# Mutating a minibinder against an ArpU family transcriptional regulator

The target is an ArpU family transcriptional regulator from the Terrabacteria group.

Target sequence: MELFPTANRSDMQLARSLLNRYTRMRKTVDSLSARNAIGEKERLVMEEYRRKTEAVEMAVSLIMDDNVRRVMEFRFIRGNTRWGTVSRFSSITDRSVDRRIVRGVESVAETLKLIGLI

Starting binder sequence: MSEKIRRLVRALLEAIREGDLSEAREILIEIGEAAAAEDDEEVKKQAYRILKHASKFIEMLEEEEEEQ

The predicted pose of the binder on its target:
């Protein structure tokens, strides 16, 4: 049973947006942090993306249902397409994969809302 | 996940929201102690995964405070 605030539709949309952007944000952080010097604008972007990517990583790690968590990790943390994800989890239906993603997005949204990121 | 660890994780997230990183660190220690006491290997694995990611997030927040 989850005791976190219930995610509304707006929360779900924000969480989905962060999840979809995770891989690009993470690559940006990795690239900028490897440089000896960066400008002020680049530093602000790196700090923003580092906060968002690490919060998403933590929120996915908190997903209670392991089956949901594994789908979310494959789809969003490892950065695979919906089709690639359906193929990887071929022992269940496409609809079941989609339902796991919906539940995972809901869990992520609840965590991000609780910590005040969204 | 055990009920004790679930309650500690909720308390951890609330401490993070409030910006009380000292309290968040104390709660991380409590989660680690509870995880070490668990007999169920899947529960331990989940708890250590949570500790890893939450610890990284808290460390990042602490670094941001030091830069101000």
């Amino acid at each position: 049973m989850e005791l976190f605030p219930t995610a509304n539709r707006s929360d779900m949309q924000l969480a989905r947006s962060l999840l979809n952007r995770y891989t690009r944000m993470r690559k940006t952080v990795d690239s900028l942090s490897a440089r000896n010097a960066i400008g002020e604008k680049e530093r602000l972007v790196m700090e923003e993306y580092r906060r968002k990517t690490e919060a998403v990583e933590m929120a996915v790690s908190l997903i209670m249902d392991d089956n949901v968590r594994r789908v979310m990790e494959f789809r969003f943390i490892r950065g695979n397409t919906r089709w690639g994800t359906v193929s990887r989890f071929s022992s269940i239906t496409d609809r079941s994969v989609d339902r796991r993603i919906v539940r995972g997005v809901e869990s992520v949204a609840e965590t991000l809302k609780l910590i005040g990121l969204i | 996940m055990s009920e004790k660890i679930r309650r500690l994780v909720r308390a951890l997230l609330e401490a993070i929201r409030e910006g009380d990183l000292s309290e968040a660190r104390e709660i991380l220690i409590e989660i680690g102690e509870a995880a070490a006491a668990e007999d169920d290997e899947e529960v331990k694995k989940q708890a250590y995964r949570i500790l890893k990611h939450a610890s990284k997030f808290i460390e990042m927040l602490e670094e941001e405070e030091e830069e101000q």

All structures and effects on binding described here are computed predictions, not laboratory measurements.

## Val9Lys/Met60Asp

Val9Lys/Met60Asp is predicted to be tolerated, with no gain, so the starting binder remains the incumbent, the best design so far. On binder helix 1, Lys9 keeps the valine's contact with target Leu62 and adds a hydrogen bond to its backbone. On helix 3, Asp60 gives up the methionine's contacts with target Arg50 and Arg51 and puts a negative charge beside target Glu54. The gain and the cost may cancel.

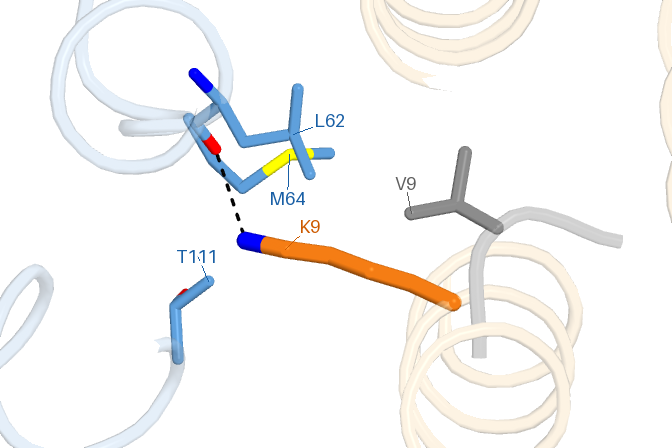
Val9Lys, with the old side chain in gray, the new one in orange, and target Leu62, Met64 and Thr111 in blue. Each close-up shows one of several predicted models, with close polar atoms joined by dashes; the text follows the consensus of the predictions, so the two can differ.

## Arg6Phe/Lys56Asn

The calculation disfavors Arg6Phe/Lys56Asn. Binder position 6, on helix 1, exchanges a hydrogen bond to the backbone of target Met1 for packing against target Met1, Glu2 and Leu3. On helix 3, Lys56 forms a salt bridge with target Glu57, whereas the shorter, neutral asparagine only grazes target Glu54. That loss plausibly outweighs the new packing, although either mutation could be responsible.

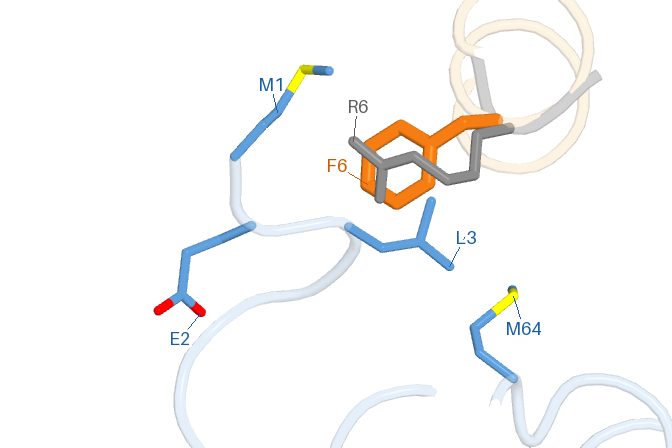
Arg6Phe beside target Met1, Glu2, Leu3 and Met64.

## Arg17Trp/Ala54Ser

With Arg17Trp/Ala54Ser, the modelled interface deteriorates. Trp17 on binder helix 1 still rests against target Leu114 and Ile115, but lacks the arginine's hydrogen bond to the backbone of target Lys113. Ser54 on helix 3 makes fuller contact with target Met58 than alanine does. The cost may come from the missing bond or from pressing a hydroxyl against a nonpolar side chain.

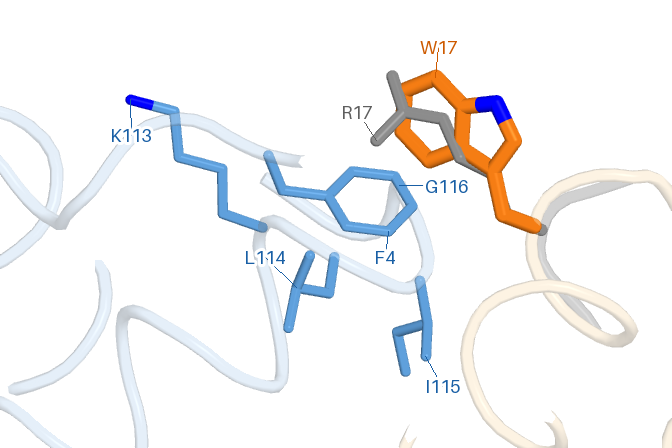
Arg17Trp with target Phe4, Lys113, Leu114 and Ile115.

## Arg10Tyr/Glu67Arg

Arg10Tyr/Glu67Arg is predicted to be advantageous and becomes the incumbent. On binder helix 1, Arg10 touches target Leu3 and Phe4, while the tyrosine lies against target Phe4 and Leu114, a nonpolar pair suited to a ring. At the end of helix 3, Glu67 faces the like charge of target Glu47. Arginine turns this into a salt bridge, though it comes near target Arg43. Both mutations could contribute.

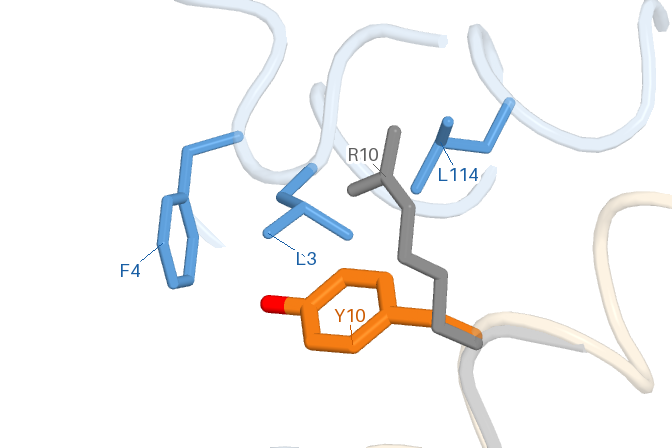
Arg10Tyr near target Leu3, Phe4 and Leu114.

## Ile50Leu/Lys56Glu

Ile50Leu/Lys56Glu is strongly disfavored by the calculation. On binder helix 3, Leu50 meets target Leu62 just as isoleucine does. Glu56, however, holds no lasting contact, so the lysine's packing with target Glu54 and salt bridge to target Glu57 are gone. Charge reversal opposite these acids is the likelier cause, but it is not tested alone.

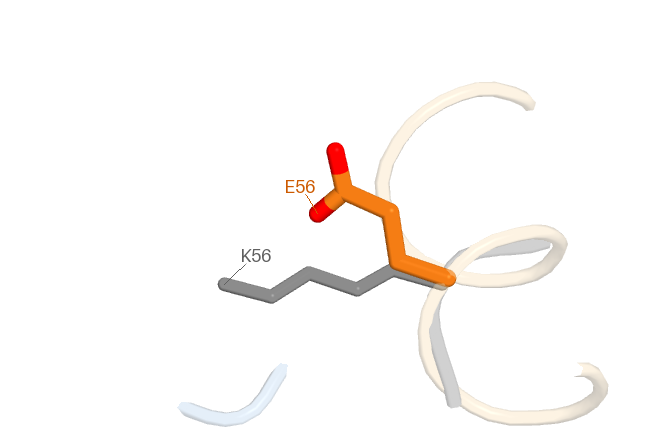
Lys56Glu, with the old binder superimposed on the new pose and no target residue near enough to draw.

## Glu14Leu/Met60Val

The modelled interface responds to the pair of mutations Glu14Leu/Met60Val by improving, and both are carried forward. Glu14 on binder helix 1 has no stable partner, but leucine reaches target Leu114, extending the hydrophobic contact. Val60 on helix 3 keeps the methionine's contacts with target Arg50, Arg51 and Glu54, and binder Lys56 gains a salt bridge to that glutamate. Added nonpolar burial and better charge pairing are both reasonable explanations.

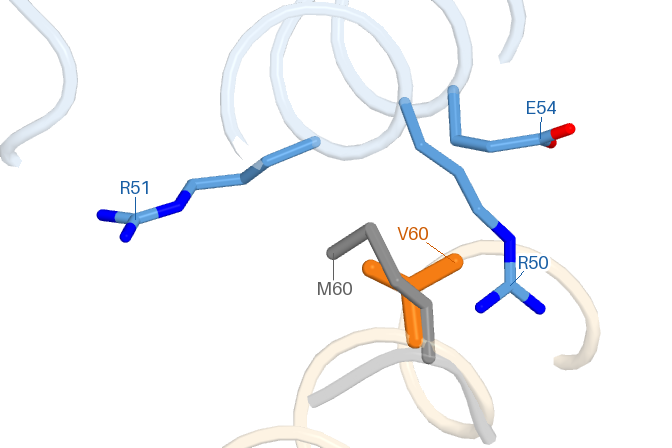
Met60Val against target Arg50, Arg51 and Glu54.

## Leu13Ile/Arg49Asp

Leu13Ile/Arg49Asp is predicted to be damaging. Ile13 on binder helix 1 picks up target Phe4 but loses target Thr111 and Ile115, and binder Tyr10 and Leu14 part from target Leu114. On helix 3, Asp49 forfeits the arginine's salt bridge with target Asp66 and sits near the like charge of target Glu73. Earlier branching at position 13 may spoil the fit, and the new acid may add repulsion.

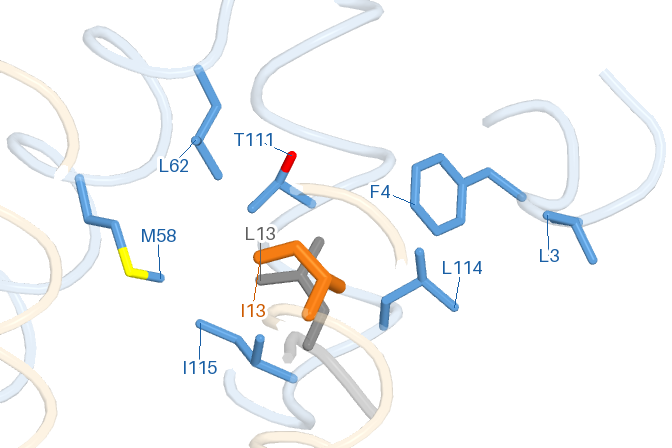
Leu13Ile among target Phe4, Leu62, Thr111, Leu114 and Ile115.

## Tyr10Arg/His53Gly

Tyr10Arg/His53Gly leaves the modelled interface about as good as before, and the incumbent stays. The restored binder Arg10 touches target Phe4 but not Leu114. On helix 3, His53 lies against target Glu57, Met58 and Ser61, while glycine only brushes the last two. Binder Arg49 gains a hydrogen bond to the backbone of target Ser61, which may compensate. Neither ring appears essential.

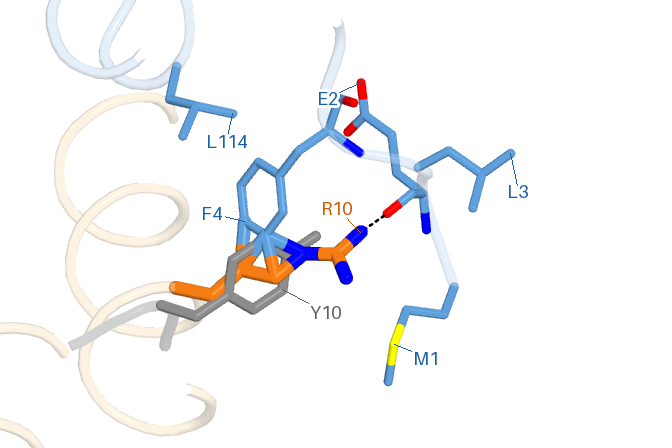
Tyr10Arg with target Met1 through Phe4 and Leu114.

## Tyr10Met/Phe57Asn

Tyr10Met/Phe57Asn is predicted to be severely damaging. The binder cannot be placed reliably, so its new contacts are unknown. In the incumbent, Phe57 on helix 3 covers target Glu54, Ala55, Met58 and Ile115, a largely nonpolar site ill suited to a small amide. Since binder Tyr10 can be replaced in the preceding variant, the loss of Phe57 is the main suspect.

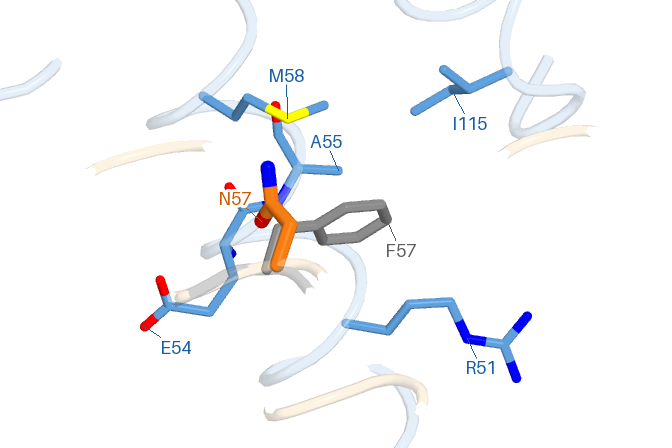
Phe57Asn, superimposed on the earlier design's pose, with target Glu54, Ala55, Met58 and Ile115.

## Leu61Pro/Arg67Glu

Under Leu61Pro/Arg67Glu, the modelled interface deteriorates sharply. Binder Leu61 only skims target Arg51, but proline lacks a backbone amide hydrogen and may distort helix 3. Glu67 loses the salt bridge to target Glu47, and the bridges from binder Lys56 to target Glu54 and binder Glu63 to target Arg50 also vanish. Such widespread losses fit a disturbed helix, though the charge reversal may share the blame.

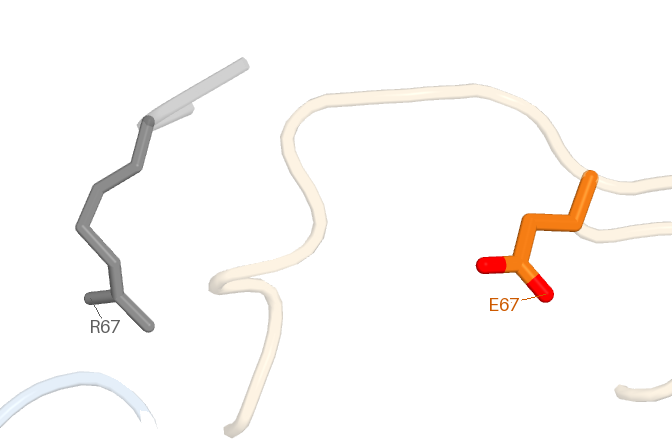
Arg67Glu, with the old binder overlaid on the new pose and no target residue within drawing range.

## Val9Ile/Glu42Lys

Val9Ile/Glu42Lys is favored by the calculation and takes over as the incumbent. Binder Ile9 retains the contact with target Leu62 and offers a little more nonpolar surface. Early in helix 3, Glu42 lies near the like charge of target Asp66, which the lysine contacts only lightly. Any benefit there probably comes from relieved repulsion, as no salt bridge forms. The two contributions cannot be separated.

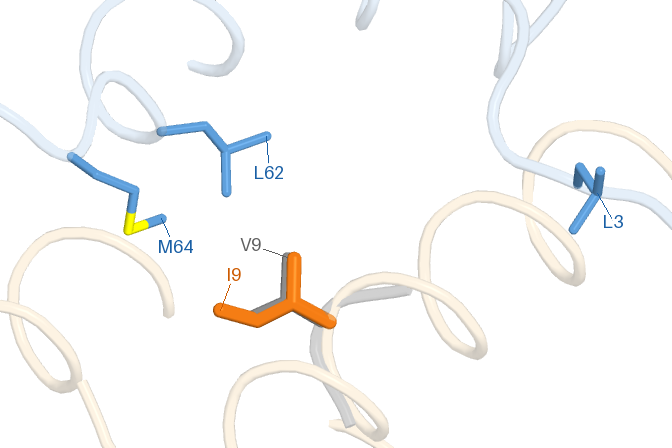
Val9Ile beside target Leu3, Leu62 and Met64.

## Arg49Lys/Phe57Asn

Arg49Lys/Phe57Asn is heavily disfavored by the calculation, and no trustworthy binding arrangement emerges. Lysine preserves the charge at binder position 49, though perhaps not the arginine's contacts with target Ser61 and Arg69. Phe57Asn now accompanies a large loss with two different partners, strengthening the inference that the ring anchors the binder over target Met58 and Ile115.

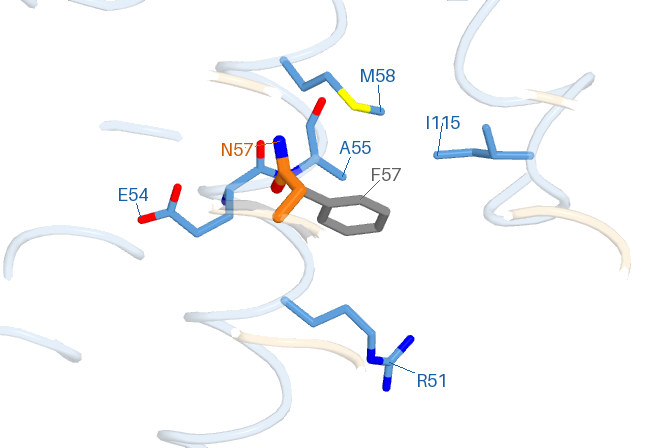
Phe57Asn, placed in the earlier design's pose, near target Arg51, Glu54, Ala55, Met58 and Ile115.

## His53Asp/Phe57Gln

For His53Asp/Phe57Gln, the predicted effect is very damaging, and the binder adopts a different pose. Both binder positions leave the target helix around Met58. Asp53 now meets target Ile115, and Gln57 hydrogen-bonds to the backbone of target Lys113. Making this face more polar seems to remove what holds it in register.

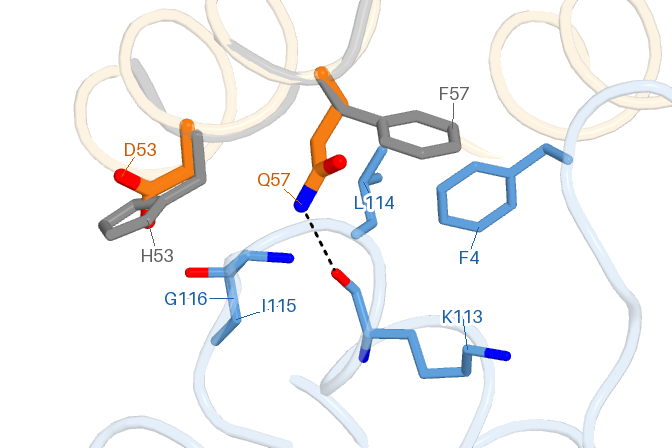
Phe57Gln and His53Asp, with the old binder overlaid on the new pose, near target Phe4, Lys113, Leu114 and Ile115.

## Lys56Gln/Arg67Lys

Lys56Gln/Arg67Lys is predicted to be tolerated but does not displace the incumbent. Binder Gln56 replaces salt bridges to target Glu54 and Glu57 with a hydrogen bond to Glu54. Binder Lys67 keeps the bridge to target Glu47 and is no longer close to target Arg43. A long, neutral hydrogen-bond donor can apparently serve at position 56, at least in this combination.

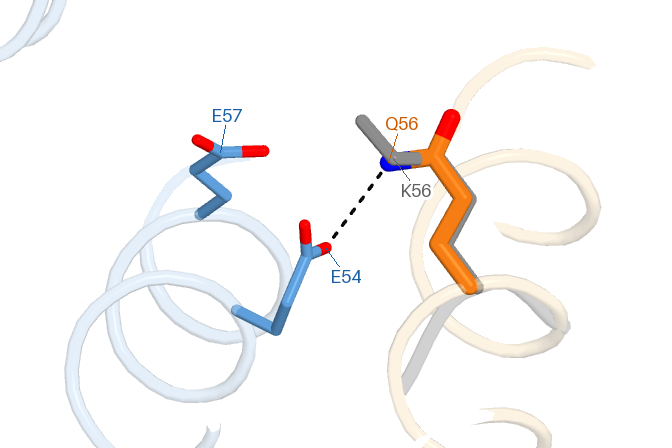
Lys56Gln facing target Glu54 and Glu57.

## Leu13Tyr/Arg49Thr

With Leu13Tyr/Arg49Thr, the modelled interface deteriorates drastically, leaving the binder's placement uncertain. In the incumbent, Leu13 nestles among target Phe4, Leu62, Thr111, Leu114 and Ile115. Tyrosine may be too bulky and polar for this pocket, and binder Thr49 may be too short to reach target Ser61. Without a dependable structure, neither idea can be checked.

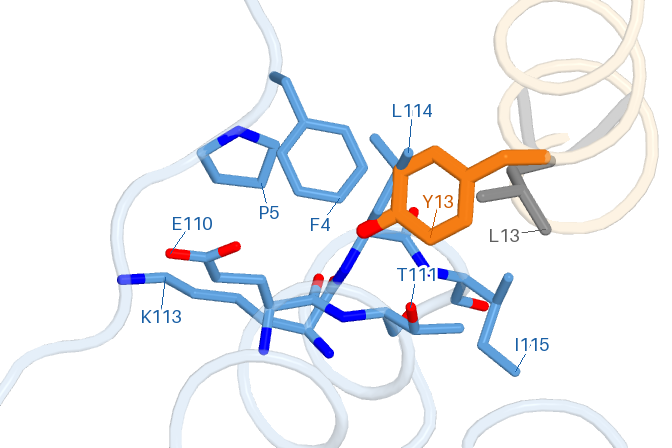
Leu13Tyr, superimposed on the earlier design's pose, with target Phe4, Thr111, Leu114 and Ile115.

## Leu13Val/Arg49Gln

Leu13Val/Arg49Gln is disfavored by the calculation. Of the leucine's partners, binder Val13 retains only target Leu114, and binder Ile9 loses target Leu62. Binder Gln49 makes just a glancing contact with target Ser61, without the backbone hydrogen bond. Valine probably underfills the pocket, although the loss of arginine again confounds the comparison.

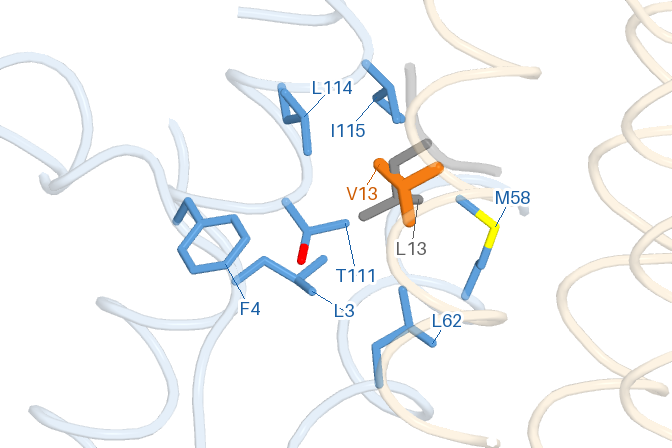
Leu13Val among target Phe4, Met58, Leu62, Thr111, Leu114 and Ile115.

## Ala54Leu/Lys56Asp

Ala54Leu/Lys56Asp is predicted to be highly damaging and yields no credible docked structure. The incumbent's Ala54 already touches target Met58, so leucine may crowd it. Binder Asp56 would set a negative charge where lysine pairs with target Glu54 and Glu57. The result echoes the Lys56Glu variant, though crowding and repulsion cannot be told apart here.

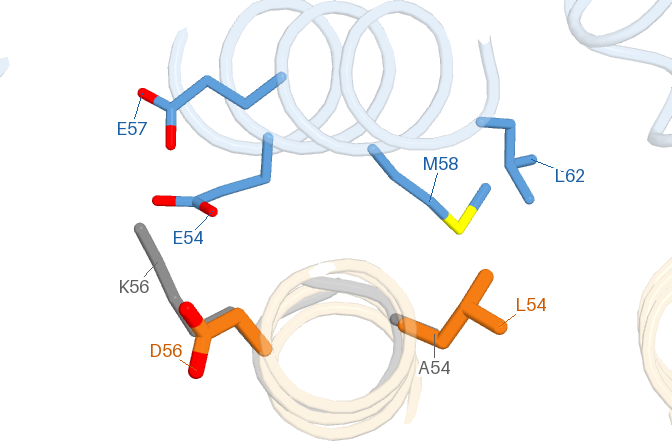
Lys56Asp and Ala54Leu, placed in the earlier design's pose, with target Glu54, Glu57, Met58 and Leu62.

## Arg49Glu/Ile50Leu

Arg49Glu/Ile50Leu makes the modelled interface deteriorate, and the incumbent is kept. Binder Glu49 finds no consistent partner, losing the arginine's hydrogen bond to target Ser61 and its contact with target Arg69. Binder Leu50 keeps target Leu62 and adds Ser61. The contacts point toward position 49, but both variants containing Ile50Leu fare poorly, so that mutation may have its own cost.

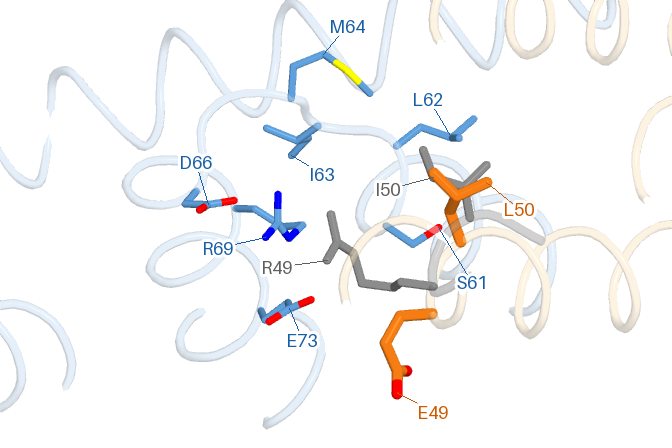
Arg49Glu and Ile50Leu with target Ser61, Leu62, Asp66, Arg69 and Glu73.

## Val9Ile/Arg10Tyr/Glu14Leu/Glu42Lys/Met60Val/Glu67Arg

The best design combines these six mutations. The calculation strongly favors it over the starting binder, and its interface is predicted with confidence.

Final binder sequence: MSEKIRRLIYALLLAIREGDLSEAREILIEIGEAAAAEDDEKVKKQAYRILKHASKFIEVLEEEEERQ

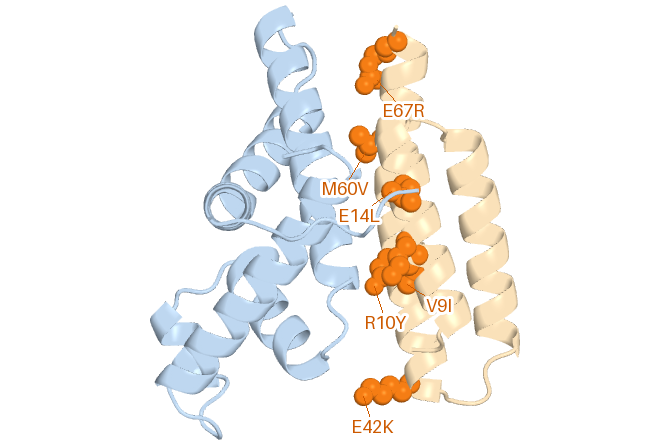
The whole final complex, with the target in pale blue, the binder in pale orange and the side chains that differ from the start as orange spheres.

## What the target wants from a binder

The predictions favor a closely fitted hydrophobic center, with binder Leu13 among target Phe4, Leu62, Thr111, Leu114 and Ile115, and binder Phe57 over target Ala55, Met58 and Ile115. Binder Ile9, Leu14, Ile16, Ile50 and a small Ala54 extend this surface, while positions 10 and 53 appear more forgiving. Because the mutations come in pairs, these individual roles are inferences.

Around the center, the predictions favor complementary polar groups. Binder position 56 suits lysine, or glutamine, opposite target Glu54 and Glu57, and position 67 suits a positive charge opposite target Glu47. Binder Glu63 and Glu64 pair with target Arg50 and Arg51 beside a compact binder Val60, and binder Lys42 avoids repelling target Asp66. Binder Arg17 and Arg49 are worth keeping, since every variant replacing either is disfavored.

The calculations argue against polar replacements for binder Phe57, changes in size or branching at position 13, acids at 49 or 56, extra bulk at 54, and proline within helix 3.